The target is a HEPN domain-containing protein from Chryseobacterium.

Target sequence: MANSLDHAKHNHTLCKNLRDGNIFYDWCVTTAFYSALHYVNLKILPCKISQDTITNIKEAQQKLNSPTLHDTRLKLVKLQCDTIAKQYRWLKDHAHNARYVTYKIPVGNADKAIDFLNKIAKYCTTK

Starting nanobody, numbered sequentially along its chain: QVQLQESGGGLVQPGGSLRLSCAASGTIYDFNVLGWYRQAPGKERELVASILSDRIPKYAESVEGRFTISRDNVKNTLYLQMNSLKPEDTAMYYCRDEYTRSWGQGTQVTVSS

Computed backbone of the complex, before any changes:
Amino acid sequence: MANSLDHAKHNHTLCKNLRDGNIFYDWCVTTAFYSALHYVNLKILPCKISQDTITNIKEAQQKLNSPTLHDTRLKLVKLQCDTIAKQYRWLKDHAHNARYVTYKIPVGNADKAIDFLNKIAKYCTTK
Amino acid sequence: QVQLQESGGGLVQPGGSLRLSCAASGTIYDFNVLGWYRQAPGKERELVASILSDRIPKYAESVEGRFTISRDNVKNTLYLQMNSLKPEDTAMYYCRDEYTRSWGQGTQVTVSS
Repeated sequence: MANSLDHAKHNHTLCKNLRDGNIFYDWCVTTAFYSALHYVNLKILPCKISQDTITNIKEAQQKLNSPTLHDTRLKLVKLQCDTIAKQYRWLKDHAHNARYVTYKIPVGNADKAIDFLNKIAKYCTTK
Repeated sequence: QVQLQESGGGLVQPGGSLRLSCAASGTIYDFNVLGWYRQAPGKERELVASILSDRIPKYAESVEGRFTISRDNVKNTLYLQMNSLKPEDTAMYYCRDEYTRSWGQGTQVTVSS
């Protein structure tokens, strides 16, 4: 049964393979973000908000009165995973930009996305 | 493991059209990048078109507006519709699964008077 770790690893592998192709820099950023999203899910849920135990991101969104699921997840990362919060935010913002800008993304941004993804993966899979 | 088989190539006059198919014998992951590459004699293999999942296509500048990539997840097949073909489109065309790094064996497209 696929779980958050399996999804994170799948997207991580795809990201690395896309980088090796030296063509797909925008999709490197996109896949790195979605890999990181699945990694952070390992740490941010379940969580407690007020006196309630929250088990999914939609419940957290309602409790935090947050405008989107992506913003909600970022808030939880800031609260529970501050060490990698800046890296996660960078990935979120640059994946958004790559999605709405189809022009070339610099190779430096793809490499930075992979570096940040690796840091997030280590944080989320190390006890 | 994925096995890929291209078909639909052939000889066509300039301005003509062809539709290439790439059938997969195994599972292609939904979140994936699939692509069409081509290799002309004496040249390196180059990306022609690619698609992220079934939604976001991209094209080489030389084919944009003329070629259309699409994916049928039910039939497990990748397509390349090639219109307004030019002699410089002459090449062996290959499909590729970027997750598995798999290649097909290729189908020849020849555009000649």

All structures and binding outcomes here are computed, and none has been measured.

Problem: How would you characterise the binding outcome of R101Y in the nanobody?

Solution: Predicted binding is badly impaired relative to the starting design, our reference. In CDR3, R101 hydrogen-bonds to the target's N17 and forms a salt bridge with its D20. Tyrosine cannot supply that positive charge, and the mutant has no reliable pose.

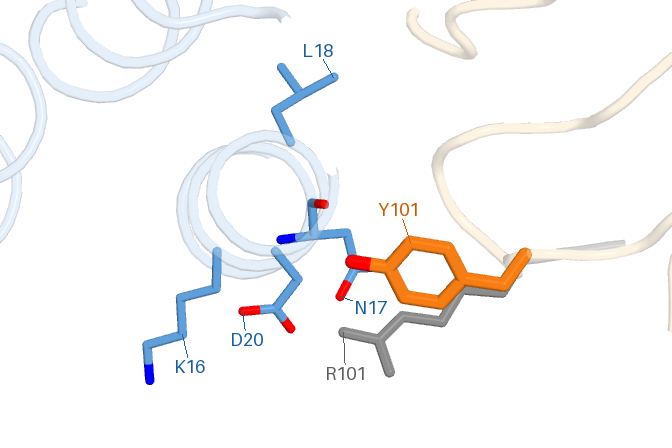
R101Y overlaid on the reference pose near target N17 and D20, with the old side chain gray, the new one orange and target residues blue. Dashes in these pictures mark polar contacts in a single prediction; a bond that most other predictions lack is treated as absent in the text.

Problem: What happens to binding in the R101N mutant?

Solution: It likely goes down sharply. Asparagine can hydrogen-bond, but it is neutral and much shorter than arginine. No dependable complex emerges, which suggests that polarity alone cannot replace R101 beside the target's N17 and D20.

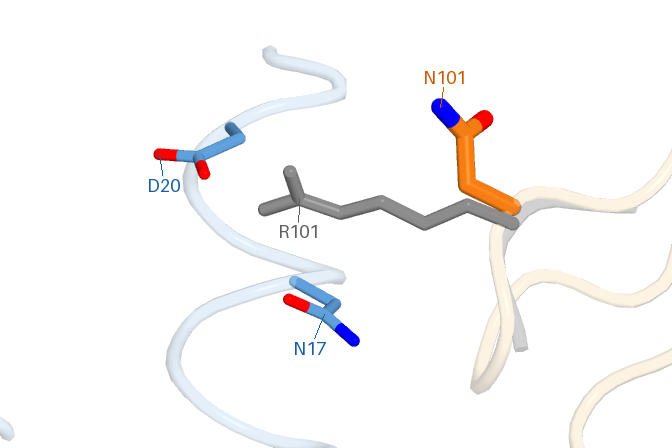
R101N overlaid on the reference pose, with target N17 and D20.

Problem: Would the I56R mutant outcompete the reference for the target?

Solution: No, plausibly it would lose by a wide margin. I56 in CDR2 rests against the target's W27. Arginine puts a charge at this hydrophobic contact, right next to the binder's R55, which may explain why no convincing pose is found.

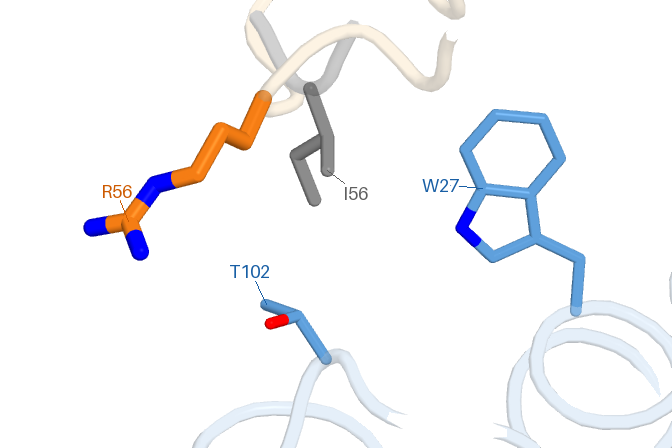
I56R overlaid on the reference pose, with target W27 and T102.

Problem: Does I51L compromise recognition of the target?

Solution: Yes, predicted recognition is compromised. I51 in CDR2 only grazes the target's W27, and leucine makes no consistent target contact. So small a change hardly explains the result; isoleucine may help shape the loop.

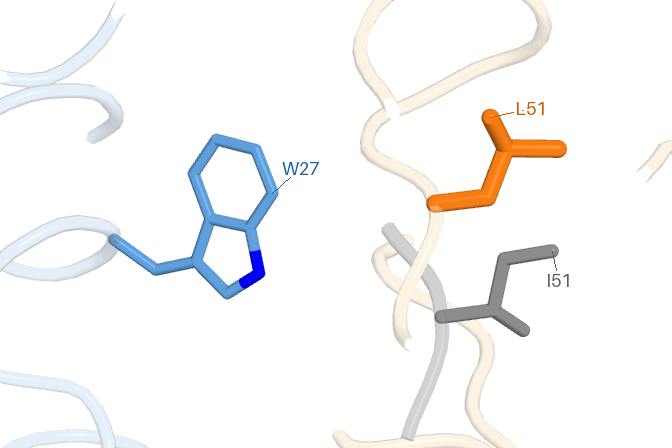
I51L, with target W27.

Problem: How would you characterise the binding outcome of S50W?

Solution: Modelled binding is severely impaired. The small S50 of CDR2 sits against the target's F24 and W27. Tryptophan might seem a natural partner for those rings, but there is probably no room for it, and the mutant's placement becomes uncertain.

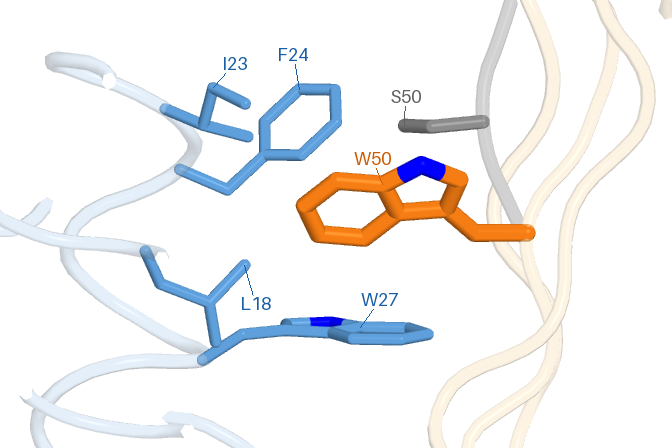
S50W, with target L18, I23, F24 and W27.

Problem: What happens to binding in the I51F mutant?

Solution: It likely falls steeply. Phenylalanine turns the marginal contact with the target's W27 into no trustworthy pose at all. Since leucine also loses here, the position seems to need isoleucine's shape as well as its hydrophobicity.

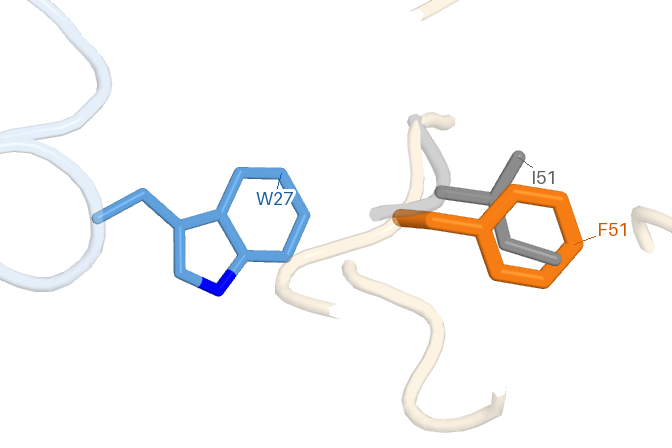
I51F overlaid on the reference pose, with target W27.

Problem: Would the R101K mutant outcompete the reference?

Solution: Yes, plausibly it would, and it becomes the new reference. Lysine keeps the salt bridge to the target's D20 and still lies against N17. Arginine's hydrogen bond to N17 disappears, as does a backbone hydrogen bond from the binder's E98 to that residue. A long, positive side chain seems to suit this spot, though the contacts do not explain why lysine beats arginine.

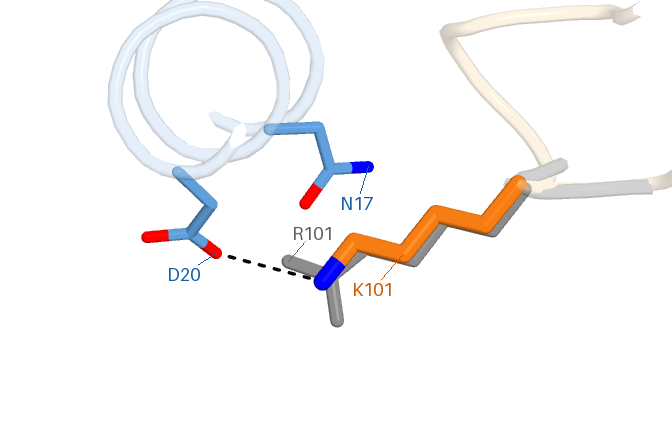
R101K, with target N17 and D20.

Problem: Does Y99D compromise recognition of the target?

Solution: Yes, in the prediction it does so severely. Y99 in CDR3 lies along the target's helix at H10, T13 and L14, with a backbone hydrogen bond to N17. A short, charged aspartate is unlikely to cover that surface, and the mutant finds no reliable fit.

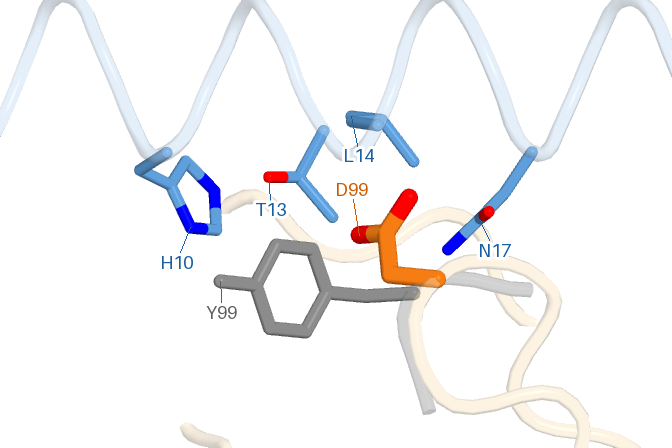
Y99D overlaid on the reference pose, with target H10, T13, L14 and N17.

Problem: How would you characterise the binding outcome of K58G?

Solution: Expected binding is greatly impaired. K58 in CDR2 pairs its charge with the target's D26 while leaning against W27. Glycine has no side chain for either job and may also loosen the backbone. No credible pose remains.

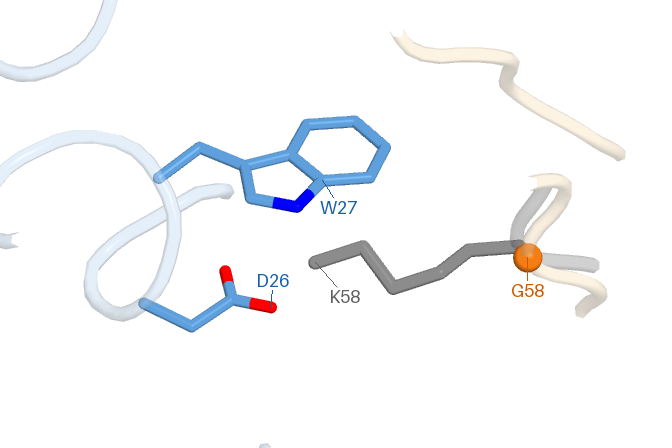
K58G, with target D26 and W27.

Problem: What happens to binding in the L52F mutant?

Solution: It likely drops a long way. L52 in CDR2 nestles against the target's W27. Phenylalanine is also hydrophobic, but its larger, rigid ring probably fits poorly, and the complex cannot be modelled with confidence.

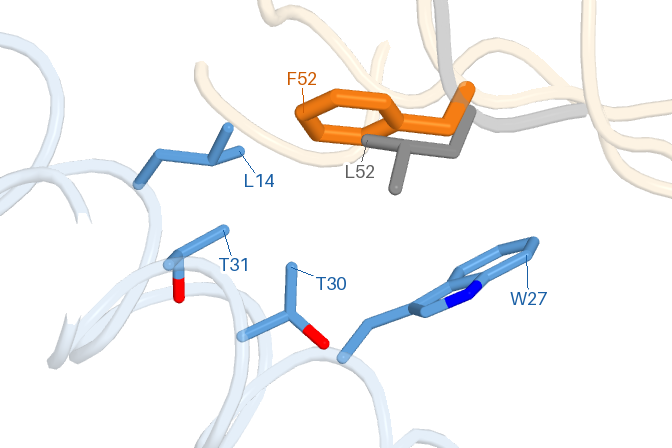
L52F overlaid on the reference pose, with target L14, W27, T30 and T31.

Problem: Would I51F, now combined with K101, outcompete the reference?

Solution: No, plausibly it would again lose heavily. The light touch of I51 on the target's W27 once more gives way to an uncertain pose. Lysine over in CDR3 does not appear to rescue this edit.

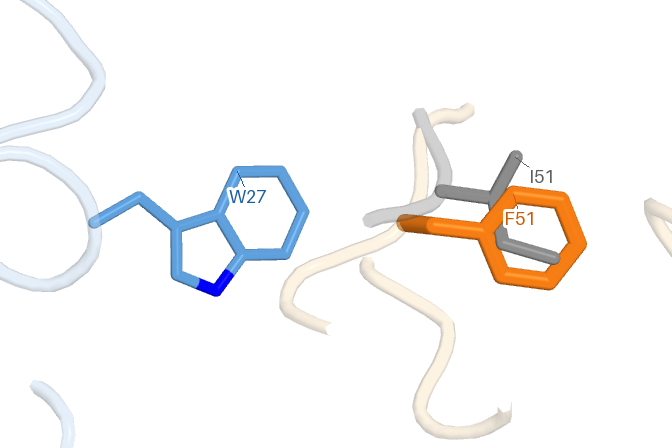
I51F overlaid on the reference pose, with target W27.

Problem: Does E98Y compromise recognition of the target?

Solution: No, predicted recognition improves, and E98Y joins R101K in the reference. E98 in CDR3 holds a negative charge against the target's hydrophobic L18 and F24. Tyrosine meets the same residues with an aromatic ring, probably a better chemical match. The backbone hydrogen bond from this position to the target's N17 also returns.

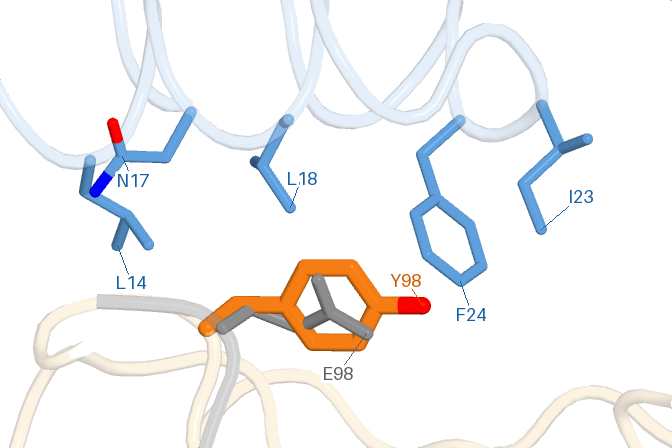
E98Y, with target L14, N17, L18, I23 and F24.

Problem: How would you characterise the binding outcome of F31I?

Solution: Predicted binding is about unchanged, so the reference keeps F31. This CDR1 residue touches the target's N11, L14 and T31 and makes a backbone hydrogen bond to H10. Isoleucine keeps that bond and trades the other contacts for packing against H10, which suggests the ring is dispensable.

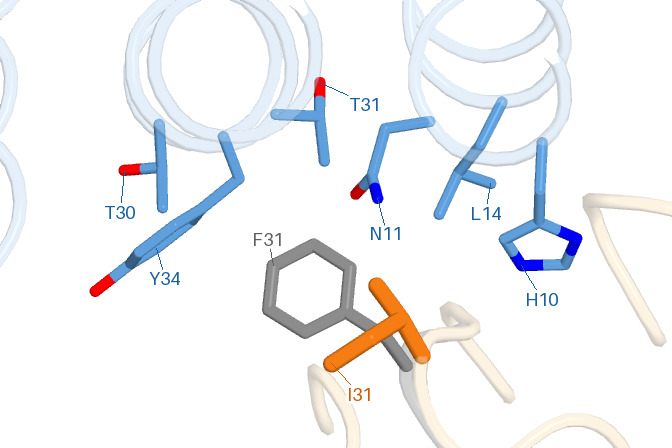
F31I, with target H10, N11, L14, T30, T31 and Y34.

Problem: What happens to binding in the K101N mutant?

Solution: It likely goes down. In the current reference, K101 rests against the target's N17, though its salt bridge to D20 is no longer evident. Asparagine scarcely reaches N17, so lysine's length may matter alongside its charge.

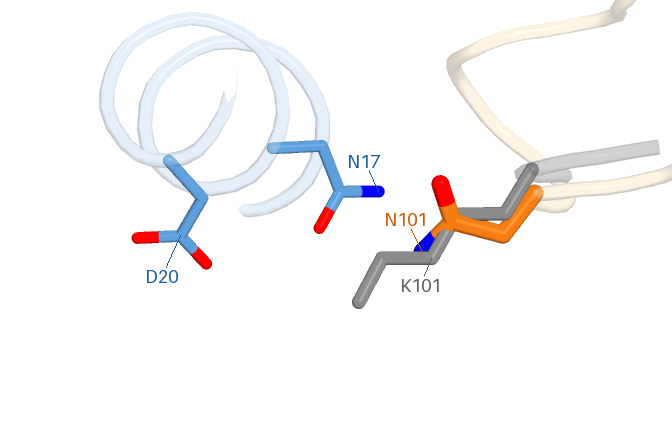
K101N, with target N17 and D20.

Problem: Would the S50Y mutant outcompete the reference?

Solution: No, plausibly it would trail far behind. Tyrosine touches the target's F24 and W27 just as serine does, so the contacts alone do not explain the loss. Taken with S50W, it points to a space too tight for a large ring.

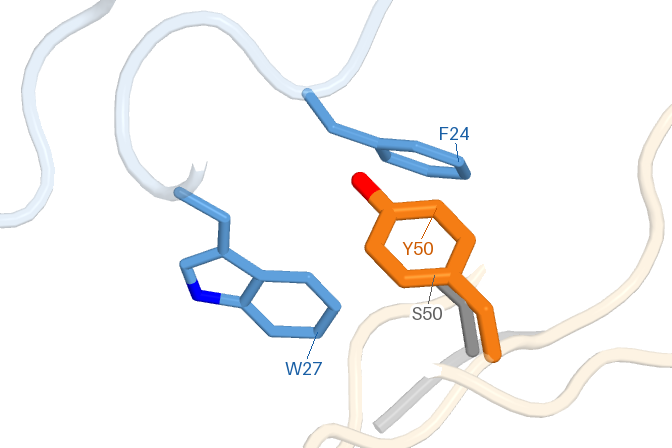
S50Y, with target F24 and W27.

Problem: Does V33I compromise recognition of the target?

Solution: Yes, modelled recognition suffers. V33 in CDR1 fits among the target's L18, F24 and W27. Isoleucine keeps L18 and W27 but loses F24, and the binder's F31 comes away from the target's L14. The extra carbon may be enough to shift a snug fit.

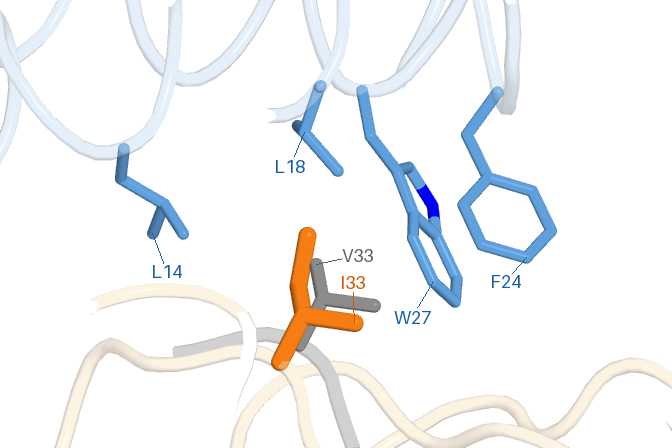
V33I, with target L14, L18, F24 and W27.

Problem: How would you characterise the binding outcome of L52I?

Solution: Predicted binding is impaired. Both side chains contact the target's W27, so no lost partner accounts for it. Isoleucine branches closer to the backbone, and with phenylalanine also losing, leucine's particular shape seems to matter.

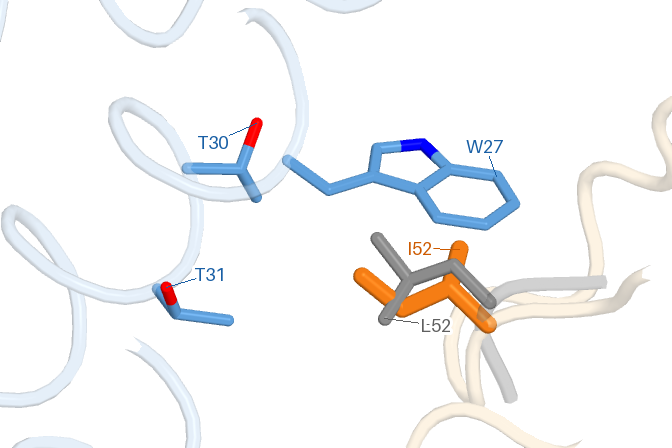
L52I, with target W27, T30 and T31.

Problem: What happens to binding in the Y98D mutant?

Solution: It likely plummets. Y98 covers the target's L18 and F24 and hydrogen-bonds to N17 through its backbone, whereas the mutant has no dependable pose. Aspartate brings back a negative charge, on an even shorter side chain than the original glutamate, which probably suits this hydrophobic patch poorly.

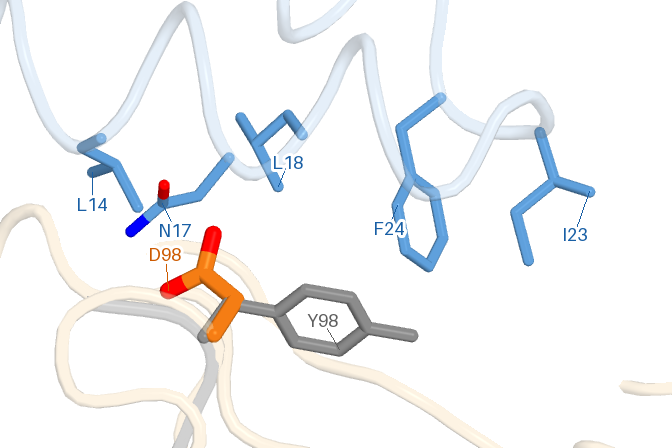
Y98D overlaid on the reference pose, with target L14, N17, L18, I23 and F24.

Problem: Would the F31L mutant outcompete the reference?

Solution: Yes, plausibly it would, and the edit is kept. Leucine preserves the backbone hydrogen bond to the target's H10 and exchanges contacts with N11, L14 and T31 for one with Y34. The binder's L52 also gains contact with the target's T30. Since isoleucine only draws level, the benefit probably comes from leucine's shape more than from simply removing the ring.

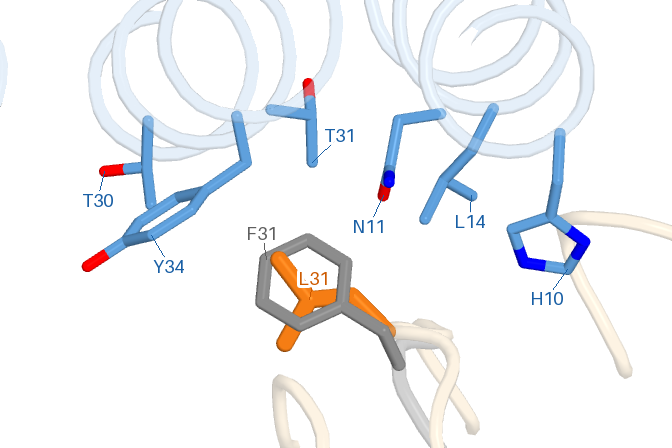
F31L, with target H10, N11, L14, T30, T31 and Y34.

The best design overall carries F31L, E98Y and R101K. Its modelled interface is confident, and it is predicted to bind far better than the starting nanobody.

Final sequence: QVQLQESGGGLVQPGGSLRLSCAASGTIYDLNVLGWYRQAPGKERELVASILSDRIPKYAESVEGRFTISRDNVKNTLYLQMNSLKPEDTAMYYCRDYYTKSWGQGTQVTVSS

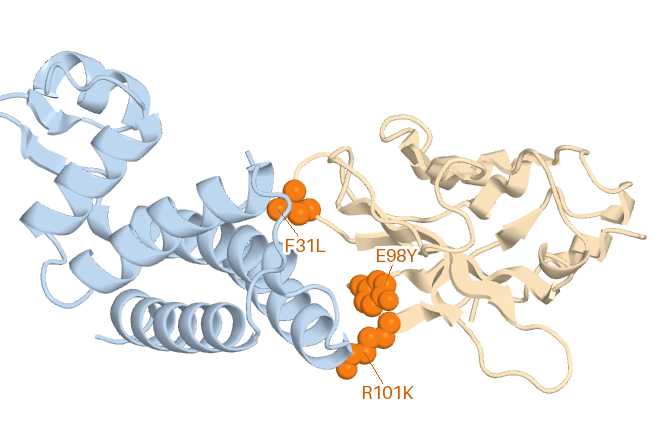
The final complex, with the target pale blue, the binder pale orange and the side chains that differ from the start as orange spheres.

So what does this target want? The predictions favor a close, mostly hydrophobic fit around its L18, F24 and W27. On the binder, that means a small serine at 50, valine at 33, leucine at 52 and tyrosine at 98. Along the target's helix from H10 to N17, they favor keeping Y99, with backbone hydrogen bonds from binder positions 31, 98 and 99. Leucine does best of the residues tried at 31, where it reaches the target's Y34.

The models also favor long, positive side chains in particular places: K58 paired with the target's D26, and K101 against its N17. They disfavor large rings at binder positions 50, 51 and 52, arginine at 56, acidic residues at 98 or 99, and short side chains at 58 or 101. Even the conservative edits V33I, I51L and L52I lower predicted binding, so matching side-chain shape appears to matter as much as matching chemistry.